# A minibinder at the strand and helix surface of ribonuclease H

A tryptophan on a strand of ribonuclease H, here the enzyme from Pseudomonadota, offers its backbone as a hydrogen-bonding partner to a 66-residue minibinder. Around it lie helical surfaces and a scattering of charged side chains. All structures and effects described here are computed, so each verdict rests on a modelled interface and none on an experiment.

Target sequence: MQNFLVIYCDGACSGNPGPGGWGAVLIWGDSIKEISGYENTSTNNRMELTAAIEALKQVSRPVKIKIYTDSTYVMRGITDWISTWKRNKWNGGKIKNVDLWQKLDDISQKFIIEWNWVRGHSGDKYNEIADKLARQAIETNYKK

Starting binder sequence: MKIREIYSLEVRPQPDGRVRIRVDYRDLEGRERQSAYLIRPELADEVLAMIRREVVGRFPDVKIVQ

Folding the sequences together gives this model.
Amino acid sequence: MQNFLVIYCDGACSGNPGPGGWGAVLIWGDSIKEISGYENTSTNNRMELTAAIEALKQVSRPVKIKIYTDSTYVMRGITDWISTWKRNKWNGGKIKNVDLWQKLDDISQKFIIEWNWVRGHSGDKYNEIADKLARQAIETNYKK
Amino acid sequence: MKIREIYSLEVRPQPDGRVRIRVDYRDLEGRERQSAYLIRPELADEVLAMIRREVVGRFPDVKIVQ
């Protein structure tokens, strides 16, 4: 019996800034859901954050969640740095991506979330699928 | 039962009043893993109980980090 929703999320960007894509795989027992999206102009870190946010937005029930990311930025930010940033008003406004950090923090507080880091390109099946979804979103939507 | 061995289990109060729980462990396939939670303090016992239920062997002493 599955007691956790499992999420793999990843972001990609062709340039920094440049066309960006994000992907996520949501797994509940035998059920798998894949989502992705595209932004004309973004950064890798913004796409990594967006992937986690959009995946969590799919969750409509009060379940416990395991999230896997290969982004040390996301992992360290949401499990450590964000507590300080909220206390010091985002380093007096100097922190980038505050809009996405606030969204991620707000939605993540609805759940008990175990955050897990995985090394990218290391053979983790679902991390590789999330990466592919993110890259394909760029390929499908960027026509210049 | 997804944890074979816990190397480190730390609980650290955070500036905004939440608690970070960090687990360094070896999974059932022998891989070294690092997991973390950032939660309200009243949920800490529930999360520690969840972690305990995922461990095959001995559950270590929790380290409180300042």

The tryptophan is target Trp115, paired with Ala36 on the binder's third strand. Binder residues 14 to 20 face the target's helices, while the binder's first helix lies over target Phe4, Lys64, Lys66 and Ile112. Every substitution is in the binder, and each variant is built on and compared with the working design, the best one so far.

## The third strand and first helix

Gln34His/Met50Leu alters a strand glutamine that grazes target Met75 and Trp115 to Trp117, and a helix methionine that packs against target Phe4 and Lys64. The pair is predicted to diminish binding. His34 settles against target Trp117 and Leu50 keeps the methionine's partners, so the contacts offer no clear explanation.

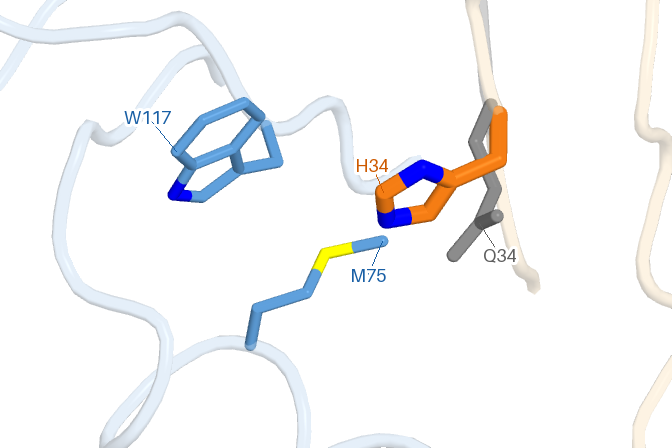
Gln34His beside target Met75 and Trp117, with the old side chain in gray, the new one in orange and target residues in blue. Each close-up shows one of several predicted models, with close polar atoms joined by dashes; the text counts only contacts that most of the models share.

Met50Ile changes only the methionine lying on target Phe4 and Lys64. It is predicted to boost binding and becomes the working design. Ile50 keeps those partners, while binder Lys2 gains a salt bridge to target Glu114 and binder Glu46 packs on target Ile112. The stiffer hydrophobic side chain may seat the helix more favorably.

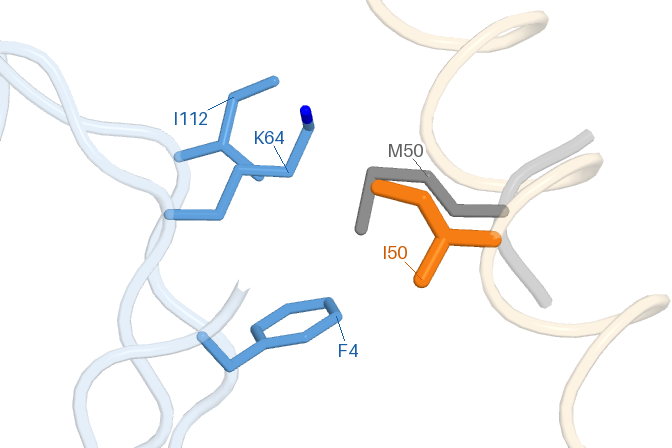
Met50Ile with target Phe4, Lys64 and Ile112.

Further along the helix, Glu54Tyr replaces a glutamate that forms a salt bridge with target Lys66. Predicted binding diminishes. The tyrosine only brushes target Phe4, and binder Lys2 loses its bridge to target Glu114. A neutral ring probably cannot make up for the missing charge pairing.

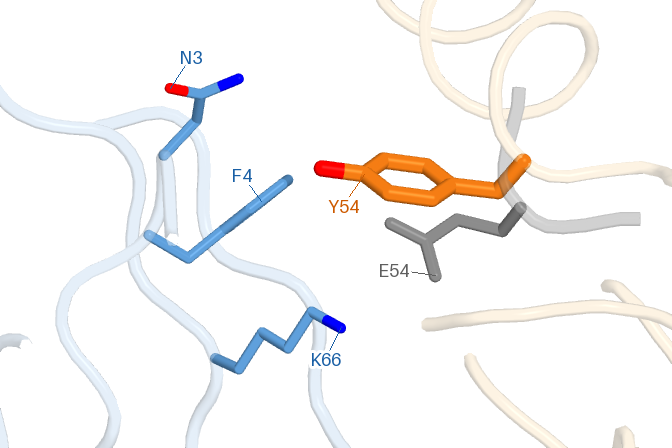
Glu54Tyr with target Asn3, Phe4 and Lys66.

Val47Ile enlarges a helix residue that lightly touches target Ile112. The model predicts diminished binding. Ile47 makes no closer contact, and although binder Gln34 gains a backbone hydrogen bond to target Trp117, binder Lys2, Ser35 and Glu46 all lose contacts. The added bulk may shift the binder without filling useful space.

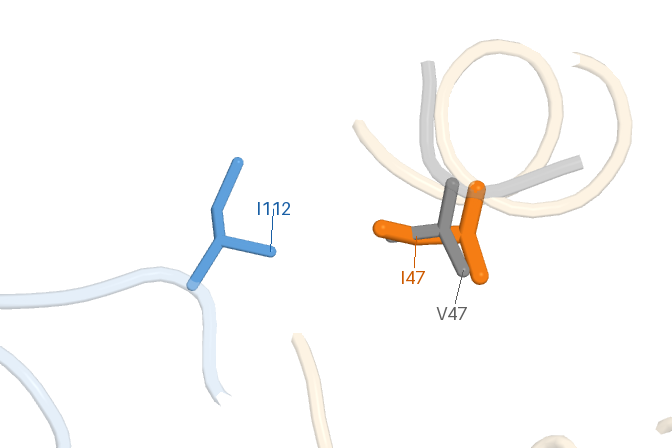
Val47Ile beside target Ile112.

## Contacts with the target's helices

Pro15Leu replaces a loop proline resting on target Ser83, Thr84 and Arg87. This is predicted to diminish binding. Leucine retains Thr84 and Arg87 but leaves Ser83, and binder Leu38 comes away from target Thr79. Proline restricts the backbone, and may thereby hold the loop in a shape that suits the helix.

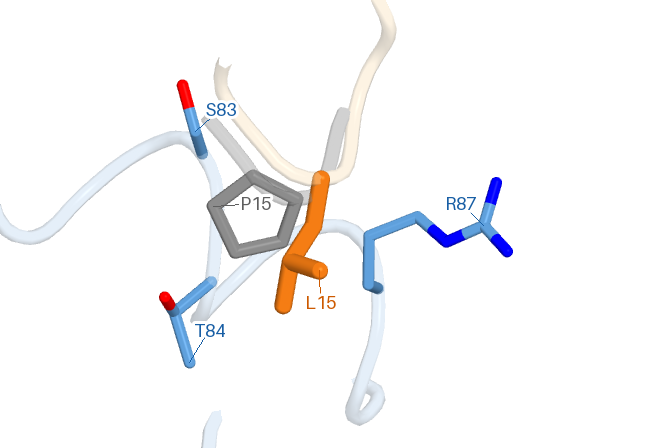
Pro15Leu with target Ser83, Thr84 and Arg87.

Leu38Ile rearranges the third-strand side chain that packs on target Thr79. Binding is expected to diminish. Ile38 merely skims target Ile78 and Thr79, and binder Arg20 stops packing on target Asp80, though binder Asp16 gains a salt bridge to target Lys86. Since the two residues are isomers, shape seems to matter here as well as hydrophobicity.

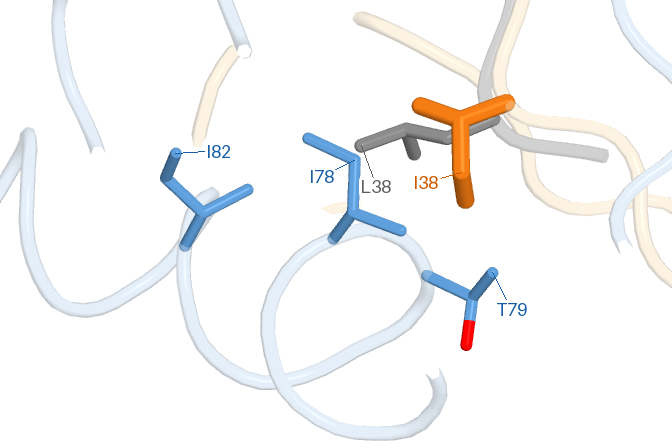
Leu38Ile with target Ile78, Thr79 and Ile82.

Gln34Asn/Leu38Val shortens both the glutamine near target Trp117 and the leucine on target Thr79. Together they diminish predicted binding. Each keeps much the same contacts, but the bridge from binder Lys2 to target Glu114 disappears, as does packing by binder Arg20 and Glu46. The cost may lie in these indirect changes and cannot be assigned to either substitution.

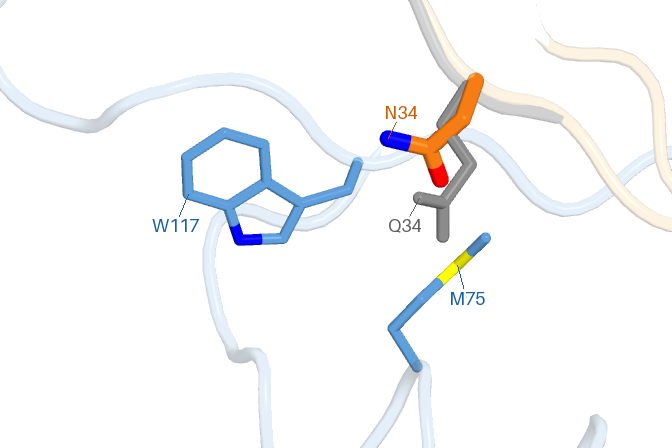
Gln34Asn with target Met75 and Trp117.

Lys2His/Leu38Gln changes the same leucine along with a lysine that bridges to target Glu114 while lying near the like charge of target Lys66. The prediction is sharply diminished binding. His2 finds no stable partner, and Gln38 only grazes target Ile78, Thr79, Ile82 and Ser83. Losing the charge pair and placing a polar amide by a largely nonpolar patch could both contribute.

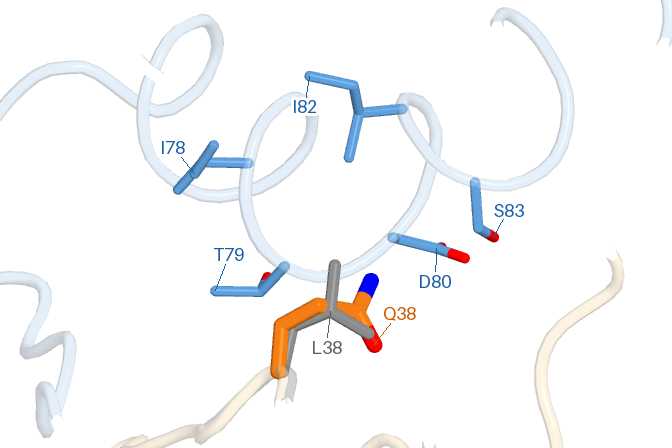
Leu38Gln with target Ile78, Thr79, Asp80, Ile82 and Ser83.

## Charged flanks and the loop

Lys2Tyr/Glu46Ile replaces the lysine paired with target Glu114 and a glutamate that bridges to target Lys64 and packs on target Ile112. It is predicted to diminish binding greatly. Tyr2 has no lasting contact, Ile46 scarcely reaches Ile112, and binder Leu38 leaves target Thr79. Polar interactions appear to be given up with no packing in return, although each substitution's share is unknown.

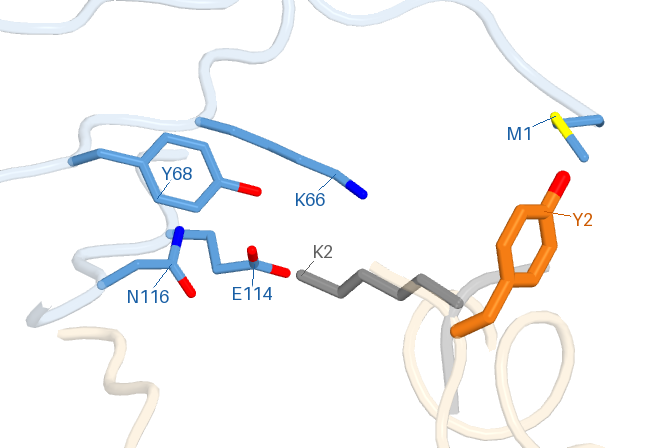
Lys2Tyr with target Met1, Lys66, Tyr68, Glu114 and Asn116.

Pro15Ile/Leu38Tyr alters the proline on target Ser83, Thr84 and Arg87 and the leucine on target Thr79. Predicted binding diminishes steeply. The model cannot place this binder reliably, so its contacts cannot be read, but disturbing both supports on the helical surface is a plausible cause.

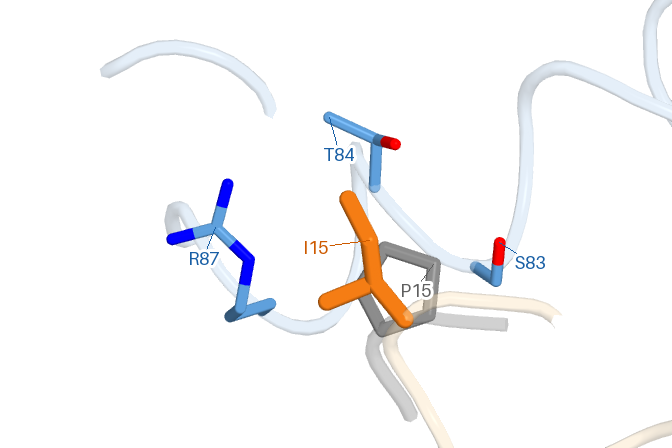
Pro15Ile with target Ser83, Thr84 and Arg87.

Pro15Gln/Val47Tyr changes that proline together with the valine at the edge of target Ile112. The computed result is markedly diminished binding. Tyr47 does pack on Ile112, and Gln15 contacts target Thr84 and Arg87, hydrogen bonding to the latter through the backbone. However, position 15 leaves target Ser83, and binder Lys2 loses its bridge and Ser35 its packing at target Glu114. The new contacts may come at the expense of the overall fit.

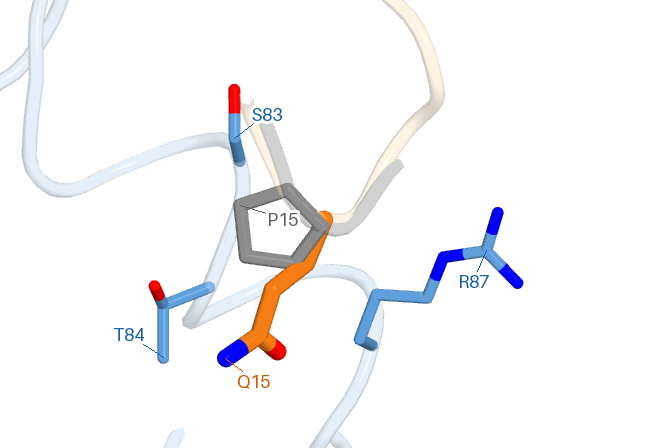
Pro15Gln with target Ser83, Thr84 and Arg87.

Arg18Ala/Leu38Lys removes a second-strand arginine that bridges to target Asp105 near target Lys86, and puts a charge in place of the leucine on target Thr79. Binding is predicted to diminish severely. No dependable arrangement of the complex emerges. The missing salt bridge, the lysine facing nonpolar groups, or both could be responsible.

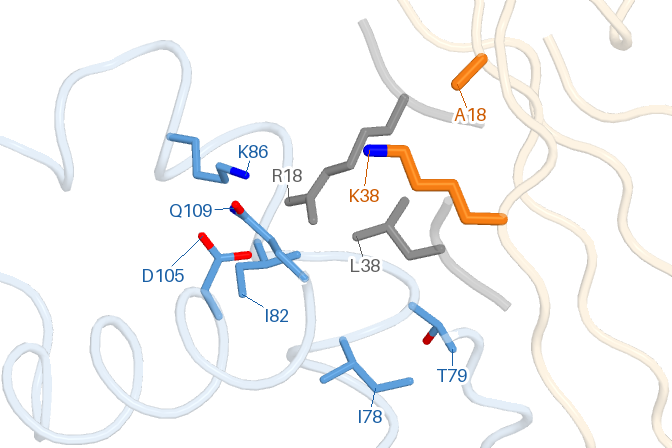
Arg18Ala/Leu38Lys with target Ile78, Thr79, Ile82, Lys86, Asp105 and Gln109.

## The strand pairing and its surroundings

Ala36Arg enlarges the residue that packs on target Thr79 and pairs with the backbone of target Trp115. The change diminishes predicted binding. Arg36 keeps both interactions, packs on target Met75 and bridges to target Asp80, but also approaches the positive target Arg76. Binder Leu38 and Lys2 lose their contacts with target Thr79 and Glu114, respectively, suggesting that crowding and repulsion outweigh the gains.

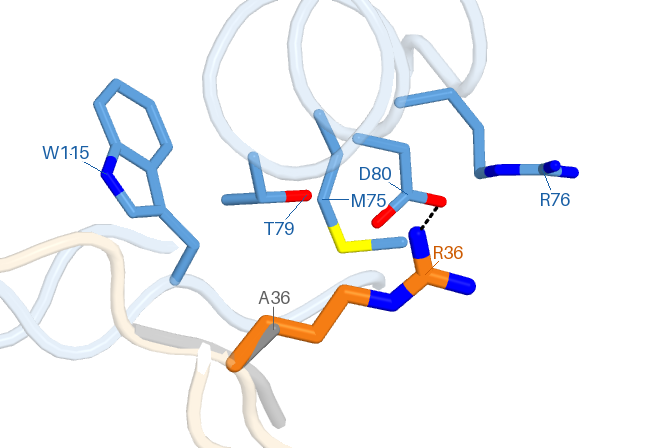
Ala36Arg with target Met75, Arg76, Thr79, Asp80 and Trp115.

Pro15Thr/Ser35Asn replaces the proline on target Ser83, Thr84 and Arg87 and a serine that packs on target Glu114 and hydrogen bonds to target Asn116. The model expects binding to diminish substantially. Thr15 bonds to the backbone of Ser83 and touches Arg87 but leaves Thr84, while Asn35 packs on both of the serine's partners without the hydrogen bond. A looser loop and the lost bond may each play a part.

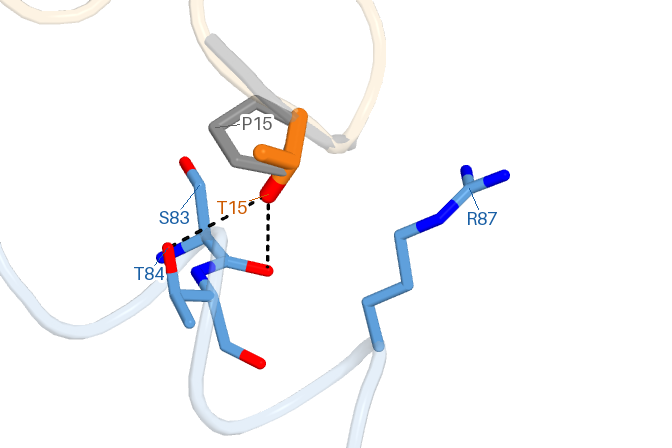
Pro15Thr with target Ser83, Thr84 and Arg87.

Glu54Trp exchanges the partner of target Lys66 for a large aromatic residue. Diminished binding is predicted. Like tyrosine, tryptophan only glances off target Phe4, and the bridge from binder Lys2 to target Glu114 again disappears. Both results suggest that this position is better served by negative charge than by ring area.

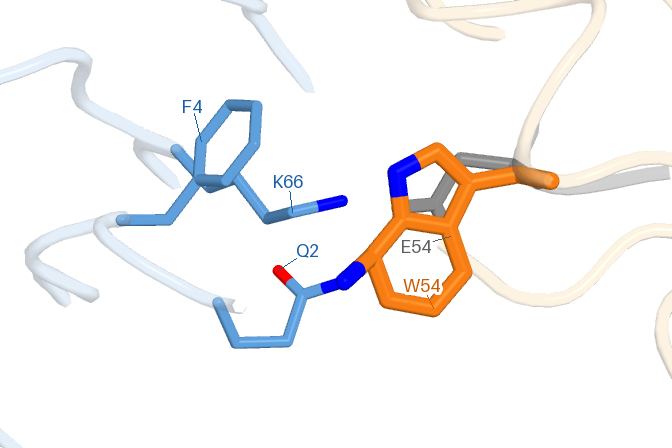
Glu54Trp with target Gln2, Phe4 and Lys66.

## The margins of the interface

Gln14Met/Glu46Lys changes a first-strand glutamine lying on target Ser83 and reverses the charge of the glutamate that contacts target Lys64 and Ile112. The pair is predicted to boost binding and joins Met50Ile in the working design. Met14 packs on both Ser83 and target Asp80, where binder Arg20 gives up its packing, and Lys46 stays on Ile112 without the salt bridge. Broader packing by methionine could explain the gain, but neither substitution is tested alone. The bridge to Lys64 appears dispensable in this setting.

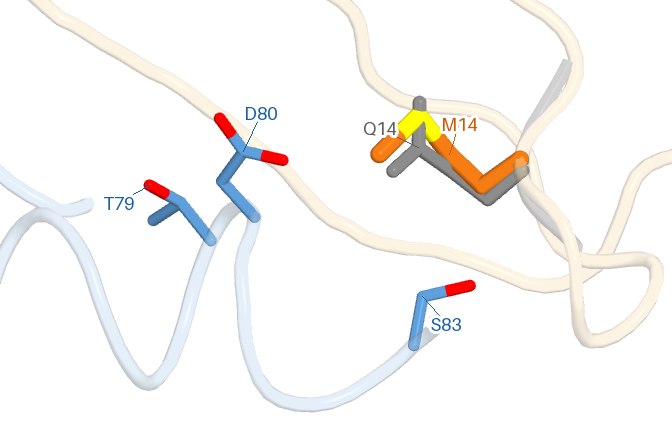
Gln14Met with target Thr79, Asp80 and Ser83.

Lys2Arg/Tyr37Thr alters the lysine paired with target Glu114 and a third-strand tyrosine that covers target Ile112, Ile113 and Glu114, hydrogen bonding to the last. Predicted binding is strongly diminished. Arg2 holds no steady contact despite its charge, Thr37 barely reaches the target strand, and binder Arg18 loses its bridge to target Asp105. Removing the broad ring is a likely cause, though the arginine may contribute.

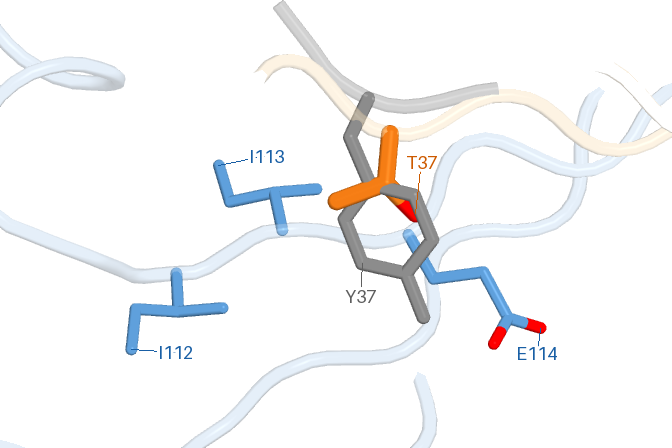
Tyr37Thr with target Ile112, Ile113 and Glu114.

Arg33Pro replaces a third-strand arginine in slight contact with target Trp117 and Val118. Predicted binding is essentially unchanged, and the substitution is not carried forward. Pro33 packs on target Asn116 and binder Tyr25 and Arg31 make new polar contacts, while binder Met14 and Asp16 loosen their hold on target Ser83. These gains and losses may roughly cancel.

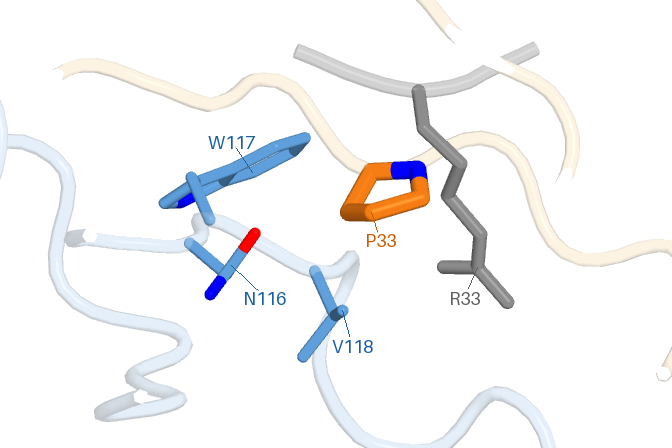
Arg33Pro with target Asn116, Trp117 and Val118.

## What the target favors

The best design overall carries Gln14Met/Glu46Lys/Met50Ile. Its interface is modelled with confidence, and its predicted binding is far stronger than that of the starting design.

Final binder sequence: MKIREIYSLEVRPMPDGRVRIRVDYRDLEGRERQSAYLIRPELADKVLAIIRREVVGRFPDVKIVQ

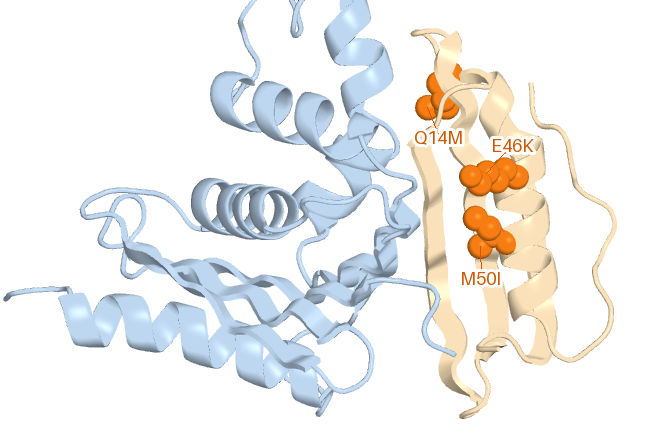
The whole final complex, with the target in pale blue, the binder in pale orange and the side chains that differ from the start as orange spheres.

The predictions favor a binder strand paired with target Trp115, with a small alanine at position 36 and leucine at 38 against target Thr79. Beside them, Ser35 hydrogen bonds to target Asn116 and Tyr37 covers target Ile112 to Glu114, though both are changed only in paired substitutions. On the helical side, the models prefer a rigid proline at 15 against target Ser83 and Thr84. The binder's helix does best with isoleucine at 50 on target Phe4 and a compact valine at 47. Methionine at 14 and lysine at 46 are favored as a pair.

Among the charged positions, glutamate at 54 opposite target Lys66 has the most direct support. The best design also keeps binder Lys2, Arg18 and Arg20 paired with target Glu114, Asp105 and Asp80, respectively. The predictions argue against aromatic rings at 54, arginine at 36, extra bulk at 47, and replacing Pro15 or Leu38. Above all, they disfavor a new local contact that comes at the cost of established packing and charge pairs elsewhere.